Building a Binder Against a Greasy, Positively Charged Helical Surface

A surface that is both oily and charged sets a binder two tasks at once. It must cover the exposed hydrophobic side chains with hydrophobic ones of its own, and it must place opposite charges beside the charged groups between them, without bringing like charges together. The target here, a glycosyltransferase from Lactobacillaceae, presents such a surface. Most of the site is helical, with aromatic and aliphatic side chains interspersed with many arginines and lysines and a few aspartates. The binder is a minibinder of 88 residues whose first two helices face the target.

Target sequence: MKKGALIKKSNRFPAFSVLITVYSKEKPEFLEKSIKSVINQTVVPNQIIIVEDGKLTSELEKVIENHRKSFLNDFTIVKLDKNMGRGIASNAGIENATNEWIAKMDSDDISKPDRFEIQLKAIQKHPEAVAIGGQIEEFIGRQSNIISKRKVPLDSESIFKFAKYRSPVNNPTVMFKKSVVKELGEYSNLRFLEDYDLWVKMLTAGFKIVNVPETLVDMRMSDSLYSRRGGFKYLFIYVKLKDKWRRMGMGNYLSMFTSDAAMLLNTVIPTKVRKLTYKKFLR
Starting binder sequence: MRRFDDDDDDDEEEDRRFVREIQAYLRLLRRRRARTTDPRDIRYIRLELAFVIWILRFYLRDNPGSPAAPRARRVIAEIRRDLRAMRR

Structure prediction before any mutation:
């Protein structure tokens, strides 16, 4: 009876979906590399979901259709009539996921070849976790040109403490349970910080989050500078959310005002000085 | 890094929306003020209102030609009236 048993590697891991949102300003060559990095994994996803956040260019549509034709598993395209933003577009993708575990993937990033294998092993090691994230390396131009790293804490207790001040999960790396995200109301309709808000909802509801120590994603950075006008819009959303999160049980008046003051100073300080400090305090 | 807007035709509307969203937040803070007697809550609402003034003042300094500037100035005046009323 035990002799000759069939062993299939893919049957050792839970099935999962990958969610990619894309909008009309995305470059076709970036989307091509992003999708390829998801397909060329050591553990291939059971479903890829592409959410078209408004009408796309013909070049972007061609990239998507070429991969739809060649991908052997489920390839789901969700078309939104208008650009609704990353949060709402992600929610549309979540509603179309056929698997409990959903991995996020940004349309201009590159996943490391063993990202999903690492995360699926972490899911098995941490059955209490409802979300698994990891570390990020940031690059400009060529992927080999790594300019920085974004580190987040690993265990759930450290993650909870970190969340009082900074976003504790790298959204481009996250894999989460669909049922939990839906129970919590999915991503909020926010121009900024919709991801951090979701992590706070999970943590304040008593759910556990884990991050792996491995770099899972190379995140593409652009040379473009964010305007001060956009920075003050971000700051206002930040201030309002810090007050909301405090009332939900994340932090207190002291942590709220110290974080708000630091973000205000970061927003009003000249760009040259901001570059020296921003990597640790953005989010 | 996160999100950018390459379609600039609606920047003026985005600025006006920014100030309207601040006004909506102020209405929420007024409701919280009316529902609390805790001196710590009242103190923190006053600090939050002052912080919004600072946001708007720095925004106006750095964006003097903004189409939202007249409304932003009116909102600052509203907050100052609220702060004076809360001292009584």
């Amino acid at each position: 009876m035990k002799k000759g048993a069939l062993i299939k590697k893919s049957n050792r891991f839970p099935a999962f979906s990958v969610l990619i949102t894309v909008y009309s300003k995305e470059k076709p060559e970036f989307l091509e590399k992003s999708i390829k990095s998801v397909i060329n994994q050591t553990v291939v996803p059971n479903q890829i979901i592409i959410v078209e956040d408004g009408k796309l260019t013909s070049e972007l549509e061609k990239v998507i259709e070429n991969h739809r034709k060649s991908f052997l598993n489920d390839f789901t395209i969700v078309k939104l009539d208008k650009n609704m933003g990353r949060g709402i577009a992600s929610n549309a993708g979540i509603e179309n996921a056929t698997n409990e575990w959903i991995a996020k993937m940004d349309s201009d990033d590159i996943s490391k070849p063993d990202r999903f294998e690492i995360q699926l092993k972490a899911i098995q090691k941490h059955p209490e976790a409802v979300a698994i994230g990891g570390q990020i390396e940031e690059f400009i131009g060529r992927q080999s040109n790594i300019i920085s790293k974004r580190k987040v804490p690993l265990d759930s207790e450290s993650i909870f403490k970190f969340a009082k001040y900074r976003s504790p999960v790298n959204n481009p790396t996250v894999m989460f349970k669909k049922s939990v995200v839906k129970e919590l109301g999915e991503y909020s309709n926010l121009r900024f910080l919709e991801d951090y808000d979701l992590w706070v909802k999970m943590l304040t509801a008593g759910f556990k989050i884990v991050n792996v120590p491995e770099t899972l994603v190379d995140m593409r950075m652009s040379d473009s500078l964010y305007s001060r006008r956009g920075g003050f819009k971000y700051l206002f959303i930040y201030v309002k959310l810090k007050d909301k999160w405090r009332r939900m049980g994340m932090g207190n008046y002291l942590s709220m005002f110290t974080s708000d003051a630091a973000m205000l100073l970061n927003t009003v300080i000249p760009t040259k000085v901001r570059k020296l400090t921003y990597k640790k305090f953005l989010r | 890094m996160r999100r950018f807007d390459d379609d600039d035709d609606d920047d003026e509307e985005e600025d006006r929306r920014f100030v309207r969203e601040i006004q909506a937040y102020l209405r929420l803070l007024r409701r919280r003020r009316a529902r609390t007697t805790d001196p710590r809550d009242i103190r923190y609402i006053r600090l939050e209102l002052a912080f919004v003034i600072w946001i708007l003042r720095f925004y106006l300094r750095d964006n003097p030609g903004s189409p939202a500037a007249p409304r932003a100035r009116r909102v600052i005046a509203e907050i100052r009236r609220d702060l004076r009323a809360m001292r009584r």

In the target, Phe232, Leu235, Phe236, Val239, Phe257, Leu264 and Val268 supplied the greasy part of the site. Arg191, Arg228, Arg229, Lys233, Lys240, Arg246 and Arg247 supplied the positive charge, and Asp243 and Asp260 the negative. The starting binder met the greasy part with residues such as Phe18, Tyr25, Leu47 and Phe58, and the positive part with Asp15, Glu14, Glu21 and Asp62.

Every structure described here was predicted, and the verdicts on binding were calculated from those predictions; nothing was measured. Each mutant was compared with the incumbent, the best design so far, and replaced it only if predicted to bind better.

The first mutant was Met1→Arg/Arg3→Ser/Glu14→Gln. In the starting binder Met1 had no steady contact. Arg3 hydrogen-bonded through its side chain to the backbone of target Leu190 and Arg191, and Glu14 formed a salt bridge with Arg191. Target binding was predicted to be diminished, and the incumbent stayed. The binder settled into a different pose in which none of the three new residues held a steady contact. Gln14, being neutral, could not replace the lost salt bridge, which may have contributed.

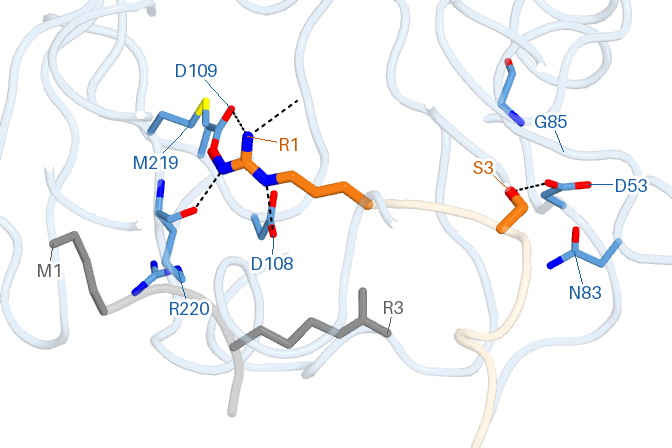
Met1→Arg and Arg3→Ser, with the old side chains gray, the new ones orange and target residues, including Arg86, Asp108 and Arg220, blue. Only one of the repeated predictions is pictured each time, with dashes for its possible hydrogen bonds; a bond that most other predictions lack is treated as absent in the text.

The next mutant was Phe4→Pro/Asp15→Glu/Tyr44→Ala. Phe4 had lain against target Tyr23, Asp15 had paired with Arg229 and Lys233, and Tyr44 had rested on Tyr253 and Phe257. When these substitutions were modeled, the complex with the target was predicted to be destabilized, so the incumbent was retained. The pose changed again. Pro4 and Glu15 found no steady partner, and Ala44 made only a slight contact with Val268 and Ile269. Alanine's small side chain offers little surface, a plausible part of the loss.

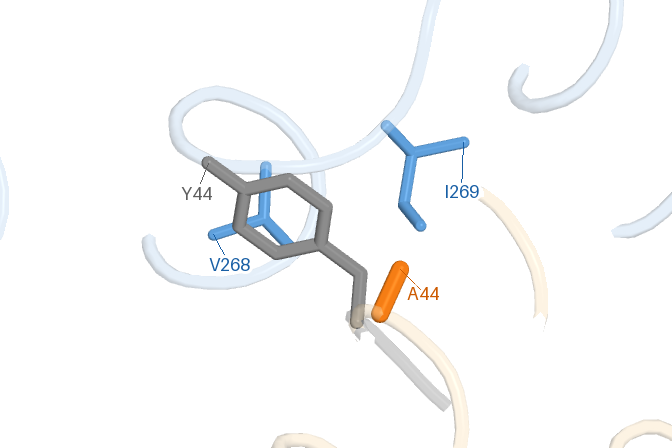
Tyr44→Ala, with target residues Val268 and Ile269.

Glu14→Tyr/Tyr44→Leu/Arg61→Gln followed. Glu14 and Tyr44 had the contacts already described, while Arg61 sat near target Arg228, a pairing of like charges. The substitutions appeared strongly detrimental to predicted binding, and the incumbent was unchanged. The model gave no reliable placement, so no new contacts can be read. Tyr14 carried no negative charge to offer Arg191, which probably hurt, and removing the like charge at position 61 did not rescue the mutant.

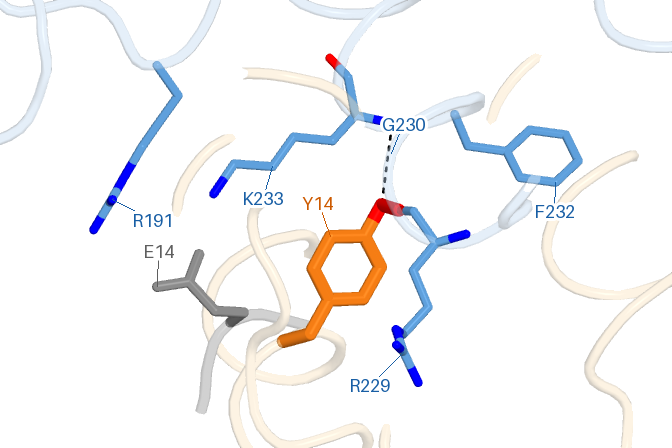
Glu14→Tyr, with target residues Arg191, Arg229, Phe232 and Lys233.

It was Arg2→Asp/Tyr25→Gln/Leu47→Met that was evaluated next. Arg2 had made only slight contact with target Arg86 and Tyr226, Tyr25 had covered Phe236 and Lys240, and Leu47 had lain on Phe257. The resulting binder was predicted to be a much looser one than the incumbent, which was kept. Again the placement was too uncertain to show contacts. Glutamine is polar and lacks a ring, so it was probably a poorer neighbor for Phe236.

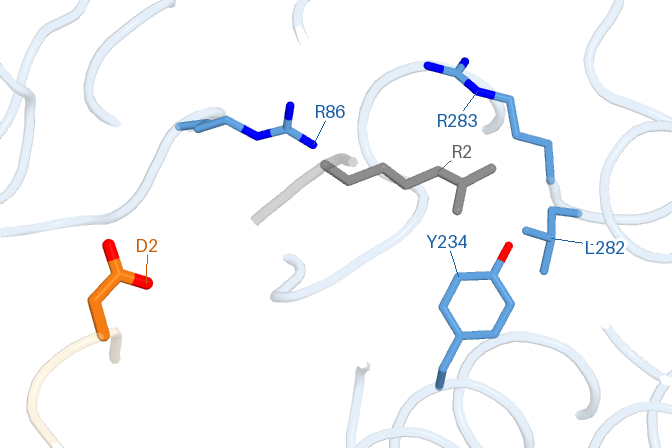
Arg2→Asp, with target residues Arg86, Tyr234, Leu282 and Arg283.

The mutant Ile22→Trp/Ile55→Val altered two greasy positions. Ile22 had touched target Phe236, and Ile55 had touched Leu235 and Phe236. Target binding was predicted to be preserved, and the incumbent remained in place. Trp22 reached Leu235, Phe236 and Val239, while Val55 met Leu235 and Leu264. Elsewhere, Asp15 lost its salt bridge with Lys233, and Phe18 lost contact with Lys233 and Phe236. The larger Trp22 probably gained surface that was offset by these losses.

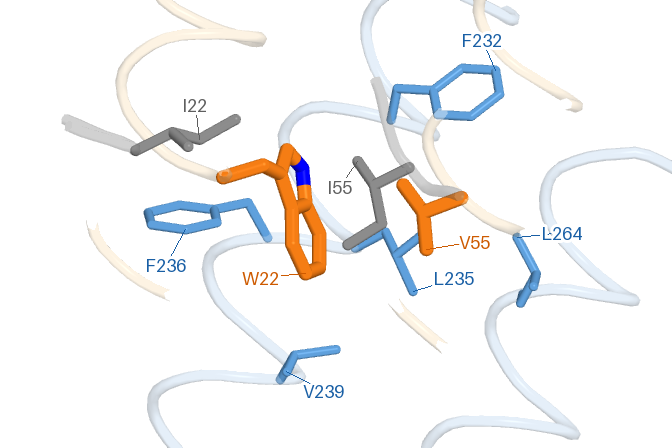
Ile22→Trp and Ile55→Val, with target residues Phe232, Leu235, Phe236, Val239 and Leu264.

In Asp7→Glu/Arg32→Ala/Phe58→Val, Asp7 had no steady contact to begin with. Arg32 formed a salt bridge with target Asp243 and lay along Arg247, despite the like charges of Arg246 and Arg247 nearby. Phe58 covered Phe232 and Val268. When the three substitutions were modeled, the complex was predicted to be heavily destabilized, and the incumbent held. No dependable pose emerged. Ala32 has no charge with which to answer Asp243, a likely contributor, though the smaller Val58 may have mattered as well.

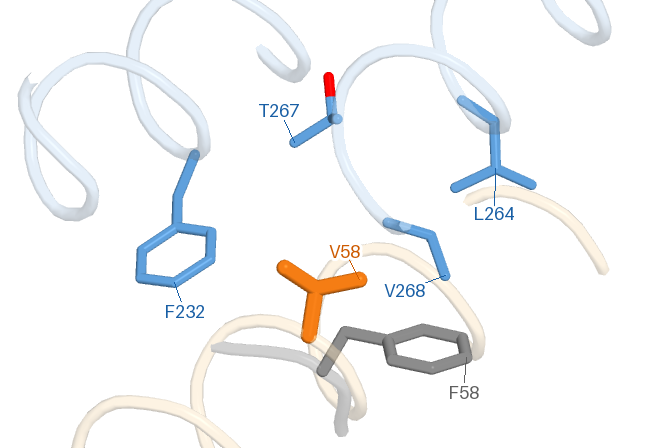
Phe58→Val, with target residues Phe232, Leu264, Thr267 and Val268.

Next came Arg2→Lys/Tyr25→Met/Phe51→Pro. Arg2 and Tyr25 had the contacts given earlier, and Phe51 had covered target Asp260, Ala261 and Leu264. The combination appeared severely detrimental to predicted binding, and the incumbent was not replaced. The new contacts could not be established. Proline within a helix tends to disrupt it, so Pro51 may have disturbed the binder itself as well as its interface.

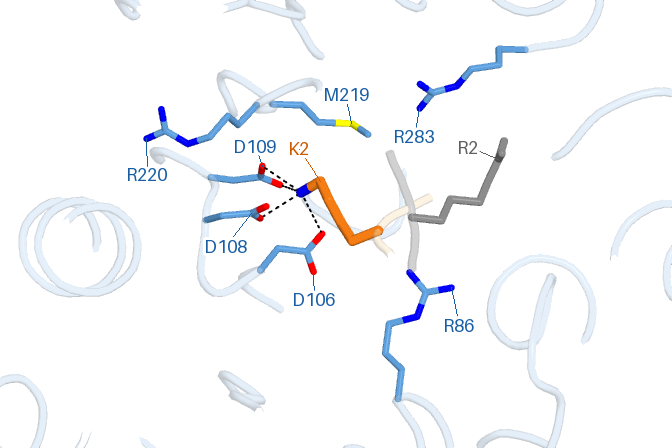
Arg2→Lys, with target residues Arg86, Asp106, Asp108 and Arg220.

Arg3→Tyr/Tyr44→Asp was then evaluated. It altered the arginine that bonded to the backbone of target Leu190 and Arg191, and the tyrosine that lay on Tyr253 and Phe257. The resulting binder was predicted to be far looser than the incumbent, which was carried on. The model did not settle on a trustworthy arrangement. Asp44 put a charge where an aromatic side chain had faced aromatic neighbors, a probable disadvantage.

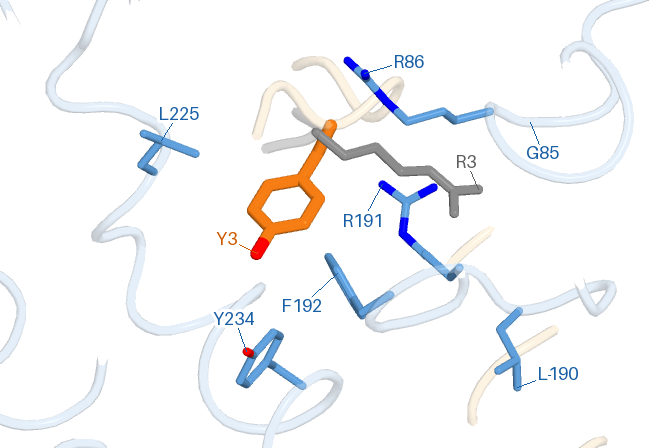
Arg3→Tyr, with target residues Arg86, Leu190, Arg191 and Tyr234.

Arg3→His/Glu21→Leu/Leu47→Pro touched position 3 again, along with Glu21, which had formed a salt bridge with target Arg191, and Leu47, which had covered Phe257. Target binding was predicted to be greatly diminished, and the incumbent survived. No new contacts could be assigned with confidence. A second helix carrying a proline at position 47 was probably harder to maintain, and Leu21 could no longer pair with Arg191.

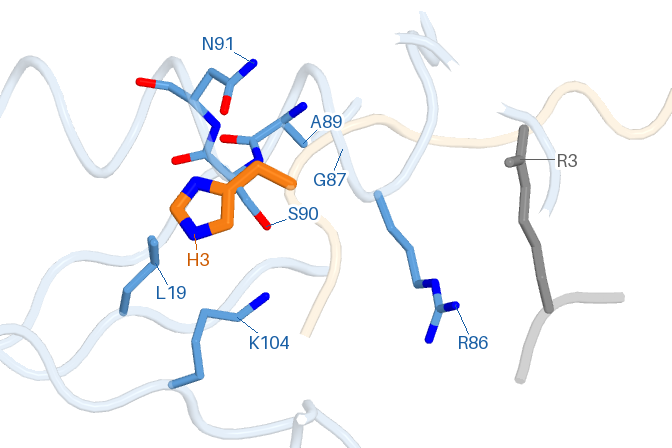
Arg3→His, with target residues Leu19, Arg86, Asn91 and Lys104.

The mutant Arg40→Asp/Leu47→Ile/Tyr59→Phe changed three positions on the second helix. Arg40 had no steady contact, Leu47 lay on target Phe257, and Tyr59 lay on Phe232. When these substitutions were modeled, the complex was predicted to be stabilized, and this mutant became the incumbent. Asp40 now touched Tyr253, while Ile47 and Phe59 kept their partners. Tyr44 gained Asp243 and Met256, and Glu48 moved away from Asp243 to touch Val239, although Asp15 lost its salt bridge with Lys233. Phe59, without the polar hydroxyl, probably suited Phe232 well, but the three effects cannot be separated.

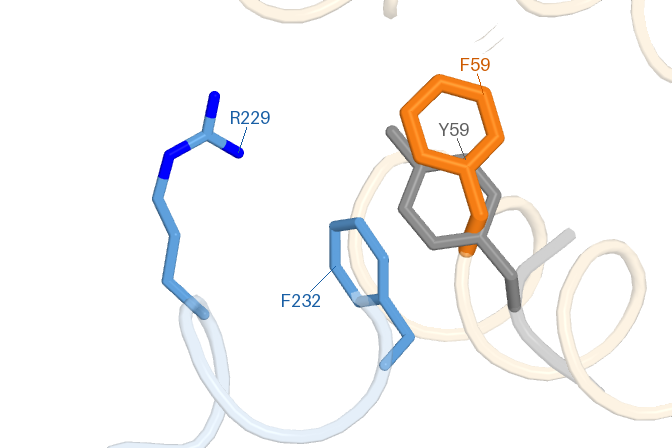
Tyr59→Phe, with target residues Arg229 and Phe232.

On this new background came Asp11→Glu/Glu48→Asn/Phe51→Met. Asp11 had paired with target Arg229. Glu48 had touched Val239 but sat near the like charge of Asp260, and Phe51 had covered Phe257, Asp260, Ala261 and Leu264. The trio appeared beneficial to predicted binding and was carried forward as the incumbent. Glu11 made only slight contact with Arg229, Asn48 met Asp243, and Met51 reached Val239, Asp260 and Leu264. Tyr44 also gained a side-chain hydrogen bond to the backbone of Tyr253. Neutral Asn48 probably helped by removing a negative charge from an acidic neighborhood.

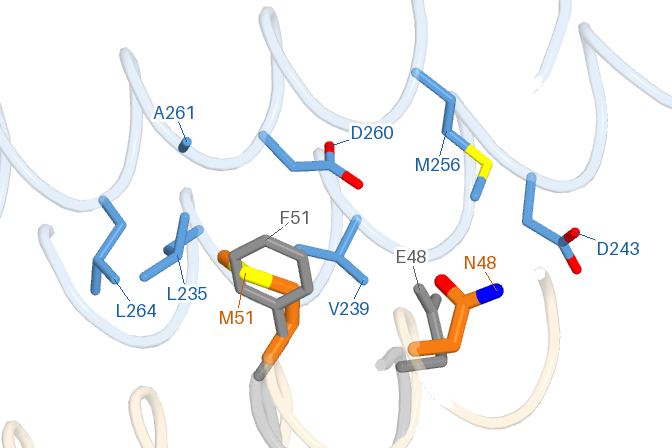
Glu48→Asn and Phe51→Met, with target residues Val239, Asp243, Met256, Asp260 and Leu264.

It was Asp6→Thr/Arg32→Met/Ile55→Val that was evaluated next. Asp6 had no steady contact, Arg32 still paired with target Asp243, and Ile55 now lay on Leu235, Phe236 and Val239. The resulting binder was predicted to be much looser than the incumbent, which stood. Its placement was unreliable. Met32 is long but uncharged, so the loss of the partner for Asp243 is a reasonable suspect.

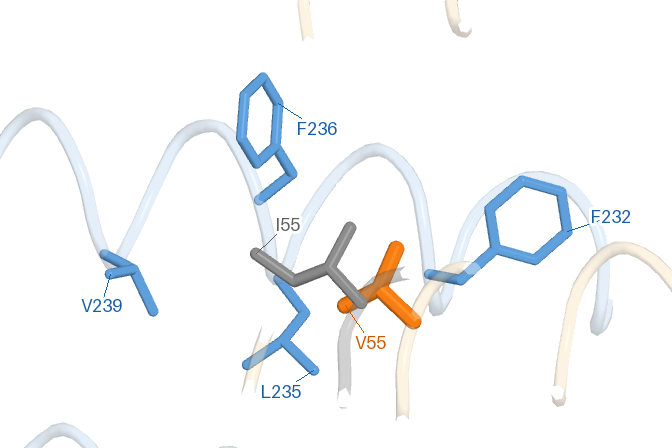
Ile55→Val, with target residues Phe232, Leu235, Phe236 and Val239.

Tyr25→Phe/Ile47→Leu/Asn48→Asp followed. Tyr25 touched target Phe236 and Lys240, Ile47 touched Tyr253 and Met256, and Asn48 touched Asp243. Target binding was predicted to be sharply diminished, and the incumbent was kept. Phe25 retained both of its contacts, but Leu47 had none that was steady, and Asp48 lay close to Asp243 and Asp260. Repulsion between these like charges probably contributed.

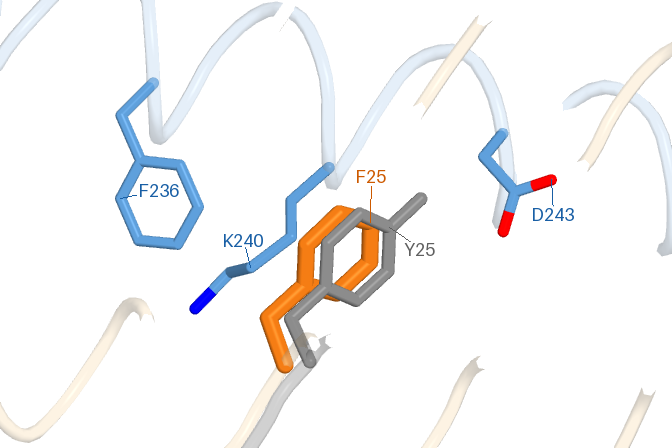
Tyr25→Phe, with target residues Phe236, Lys240 and Asp243.

In Glu11→Gln/Phe18→Leu/Asp62→Asn, Glu11 had made slight contact with target Arg229, Phe18 had covered Phe232, Lys233 and Phe236, and Asp62 had lain against Arg228. When modeled, the substitutions were predicted to destabilize the complex greatly, leaving the incumbent as it was. The pose was not dependable. Leu18 lacks an aromatic ring to set against the two target phenylalanines, one possible cause.

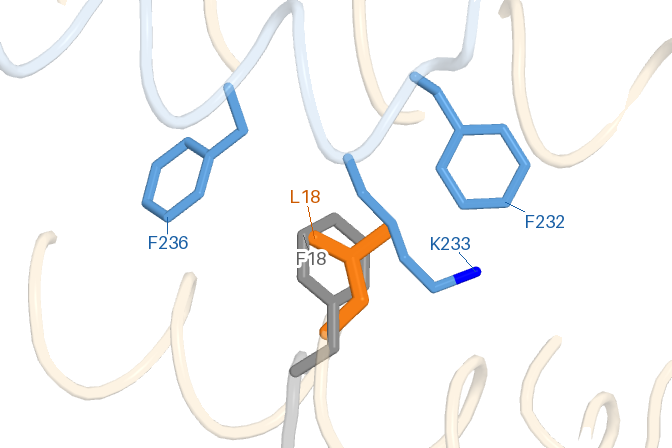
Phe18→Leu, with target residues Phe232, Lys233 and Phe236.

Glu11→Tyr/Tyr25→Glu/Phe59→His altered the weak contact with target Arg229, the cover over Phe236 and Lys240, and the ring lying on Phe232. The set appeared strongly detrimental to predicted binding, and the incumbent remained. Yet Tyr11 packed against Arg229 and hydrogen-bonded to it through its own backbone, and Glu25 gained a salt bridge with Lys240. Against these gains, His59 made only slight contact with Phe232, and Phe18 lost that residue. The more polar histidine was probably a poorer match there.

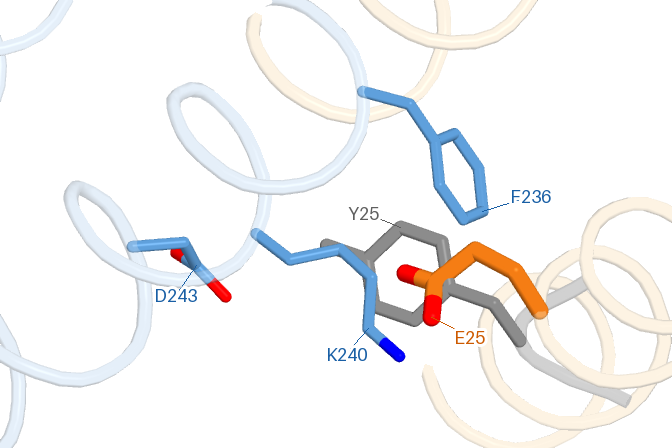
Tyr25→Glu, with target residues Phe236, Lys240 and Asp243.

Phe4→Ala/Ile22→Ser/Arg43→Ala was the next mutant. Phe4 had no steady contact in this incumbent, Ile22 touched target Phe236, and Arg43 touched Tyr253. The resulting binder was predicted to be far looser than the incumbent, which was retained. Ser22 and Ala43 nevertheless kept those same partners, and Ala4 still had none. The listed contacts therefore do not explain so large a loss, though serine is smaller and more polar than isoleucine and may have covered Phe236 less well.

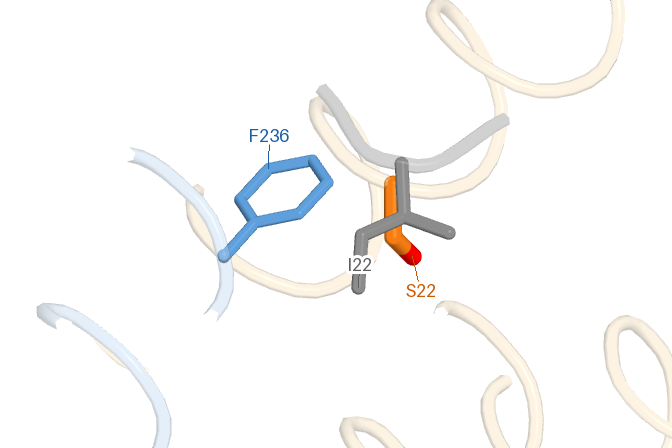
Ile22→Ser, with target residue Phe236.

Arg3→Glu/Tyr44→Ala returned to two positions seen before. Arg3 had no steady contact in this incumbent, while Tyr44 touched target Arg246, Asn252, Tyr253 and Met256 and hydrogen-bonded to the backbone of Tyr253. Target binding was predicted to be enhanced, and the mutant became the incumbent. Ala44 kept Arg246 and Met256, Asp40 took up contact with Tyr253, and Asp41 formed a salt bridge with Arg246. That new salt bridge may have repaid the loss of the tyrosine. Glu3 lay near the like charge of Asp106, so its contact offers no explanation for the gain.

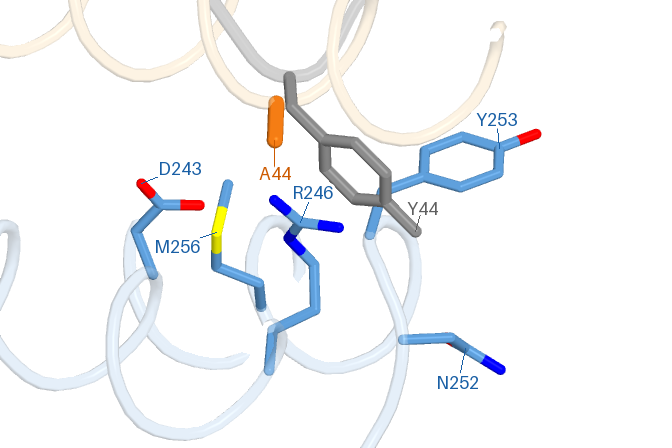
Tyr44→Ala, with target residues Asp243, Arg246, Asn252, Tyr253 and Met256.

That mutant was the best design overall, and it was predicted to bind far better than the starting binder. It carried eight substitutions: Arg3→Glu, Asp11→Glu, Arg40→Asp, Tyr44→Ala, Leu47→Ile, Glu48→Asn, Phe51→Met and Tyr59→Phe.

Final binder sequence: MREFDDDDDDEEEEDRRFVREIQAYLRLLRRRRARTTDPDDIRAIRINLAMVIWILRFFLRDNPGSPAAPRARRVIAEIRRDLRAMRR

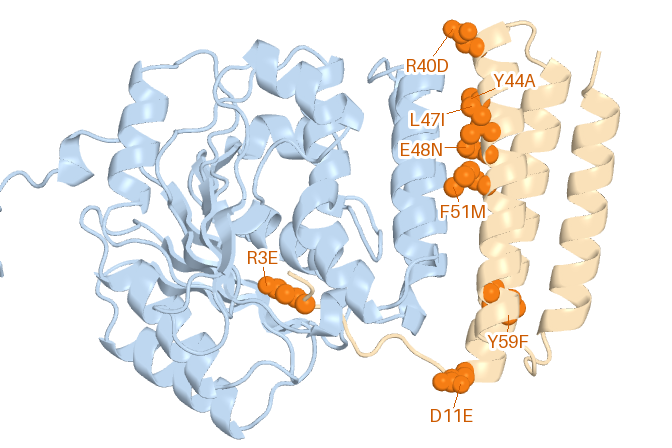
The whole final complex, with the target pale blue, the binder pale orange and the side chains that differ from the start shown as orange spheres.

What this target wants, according to the predictions, is a hydrophobic core bordered by well-placed charges. In the final model, binder residues Phe18, Ile22, Tyr25, Ile55 and Phe59 covered the region around target Phe232, Leu235 and Phe236, while Ile47, Met51 and Phe58 extended the cover toward Met256, Phe257, Leu264 and Val268. The predictions favor aromatic side chains at 18, 25, 58 and 59 and aliphatic ones at 22, 47 and 55. Tyr25 was the most consistent of these: its replacement by Gln, Met, Phe or Glu always accompanied a large predicted loss, though always alongside other substitutions.

Around that core, the predictions favor acids at 14, 15 and 21 near target Arg191, Arg229 and Lys233, at 41 near Arg246, and at 62 near Arg228. They favor arginine at 32, opposite Asp243, since both neutral replacements came with large losses. Position 48 appears to suit a neutral side chain, because Asp243 and Asp260 lie close by.

The things to avoid are proline within the second helix, extra negative charge beside Asp243 and Asp260, and polar or shortened side chains over the target's phenylalanines. Context matters too: Tyr44→Ala accompanied a loss in one background and a gain in another, and Ile55→Val accompanied no change in one and a large loss in another. Because every mutant combined substitutions, these lessons are tendencies in the predictions, not isolated effects.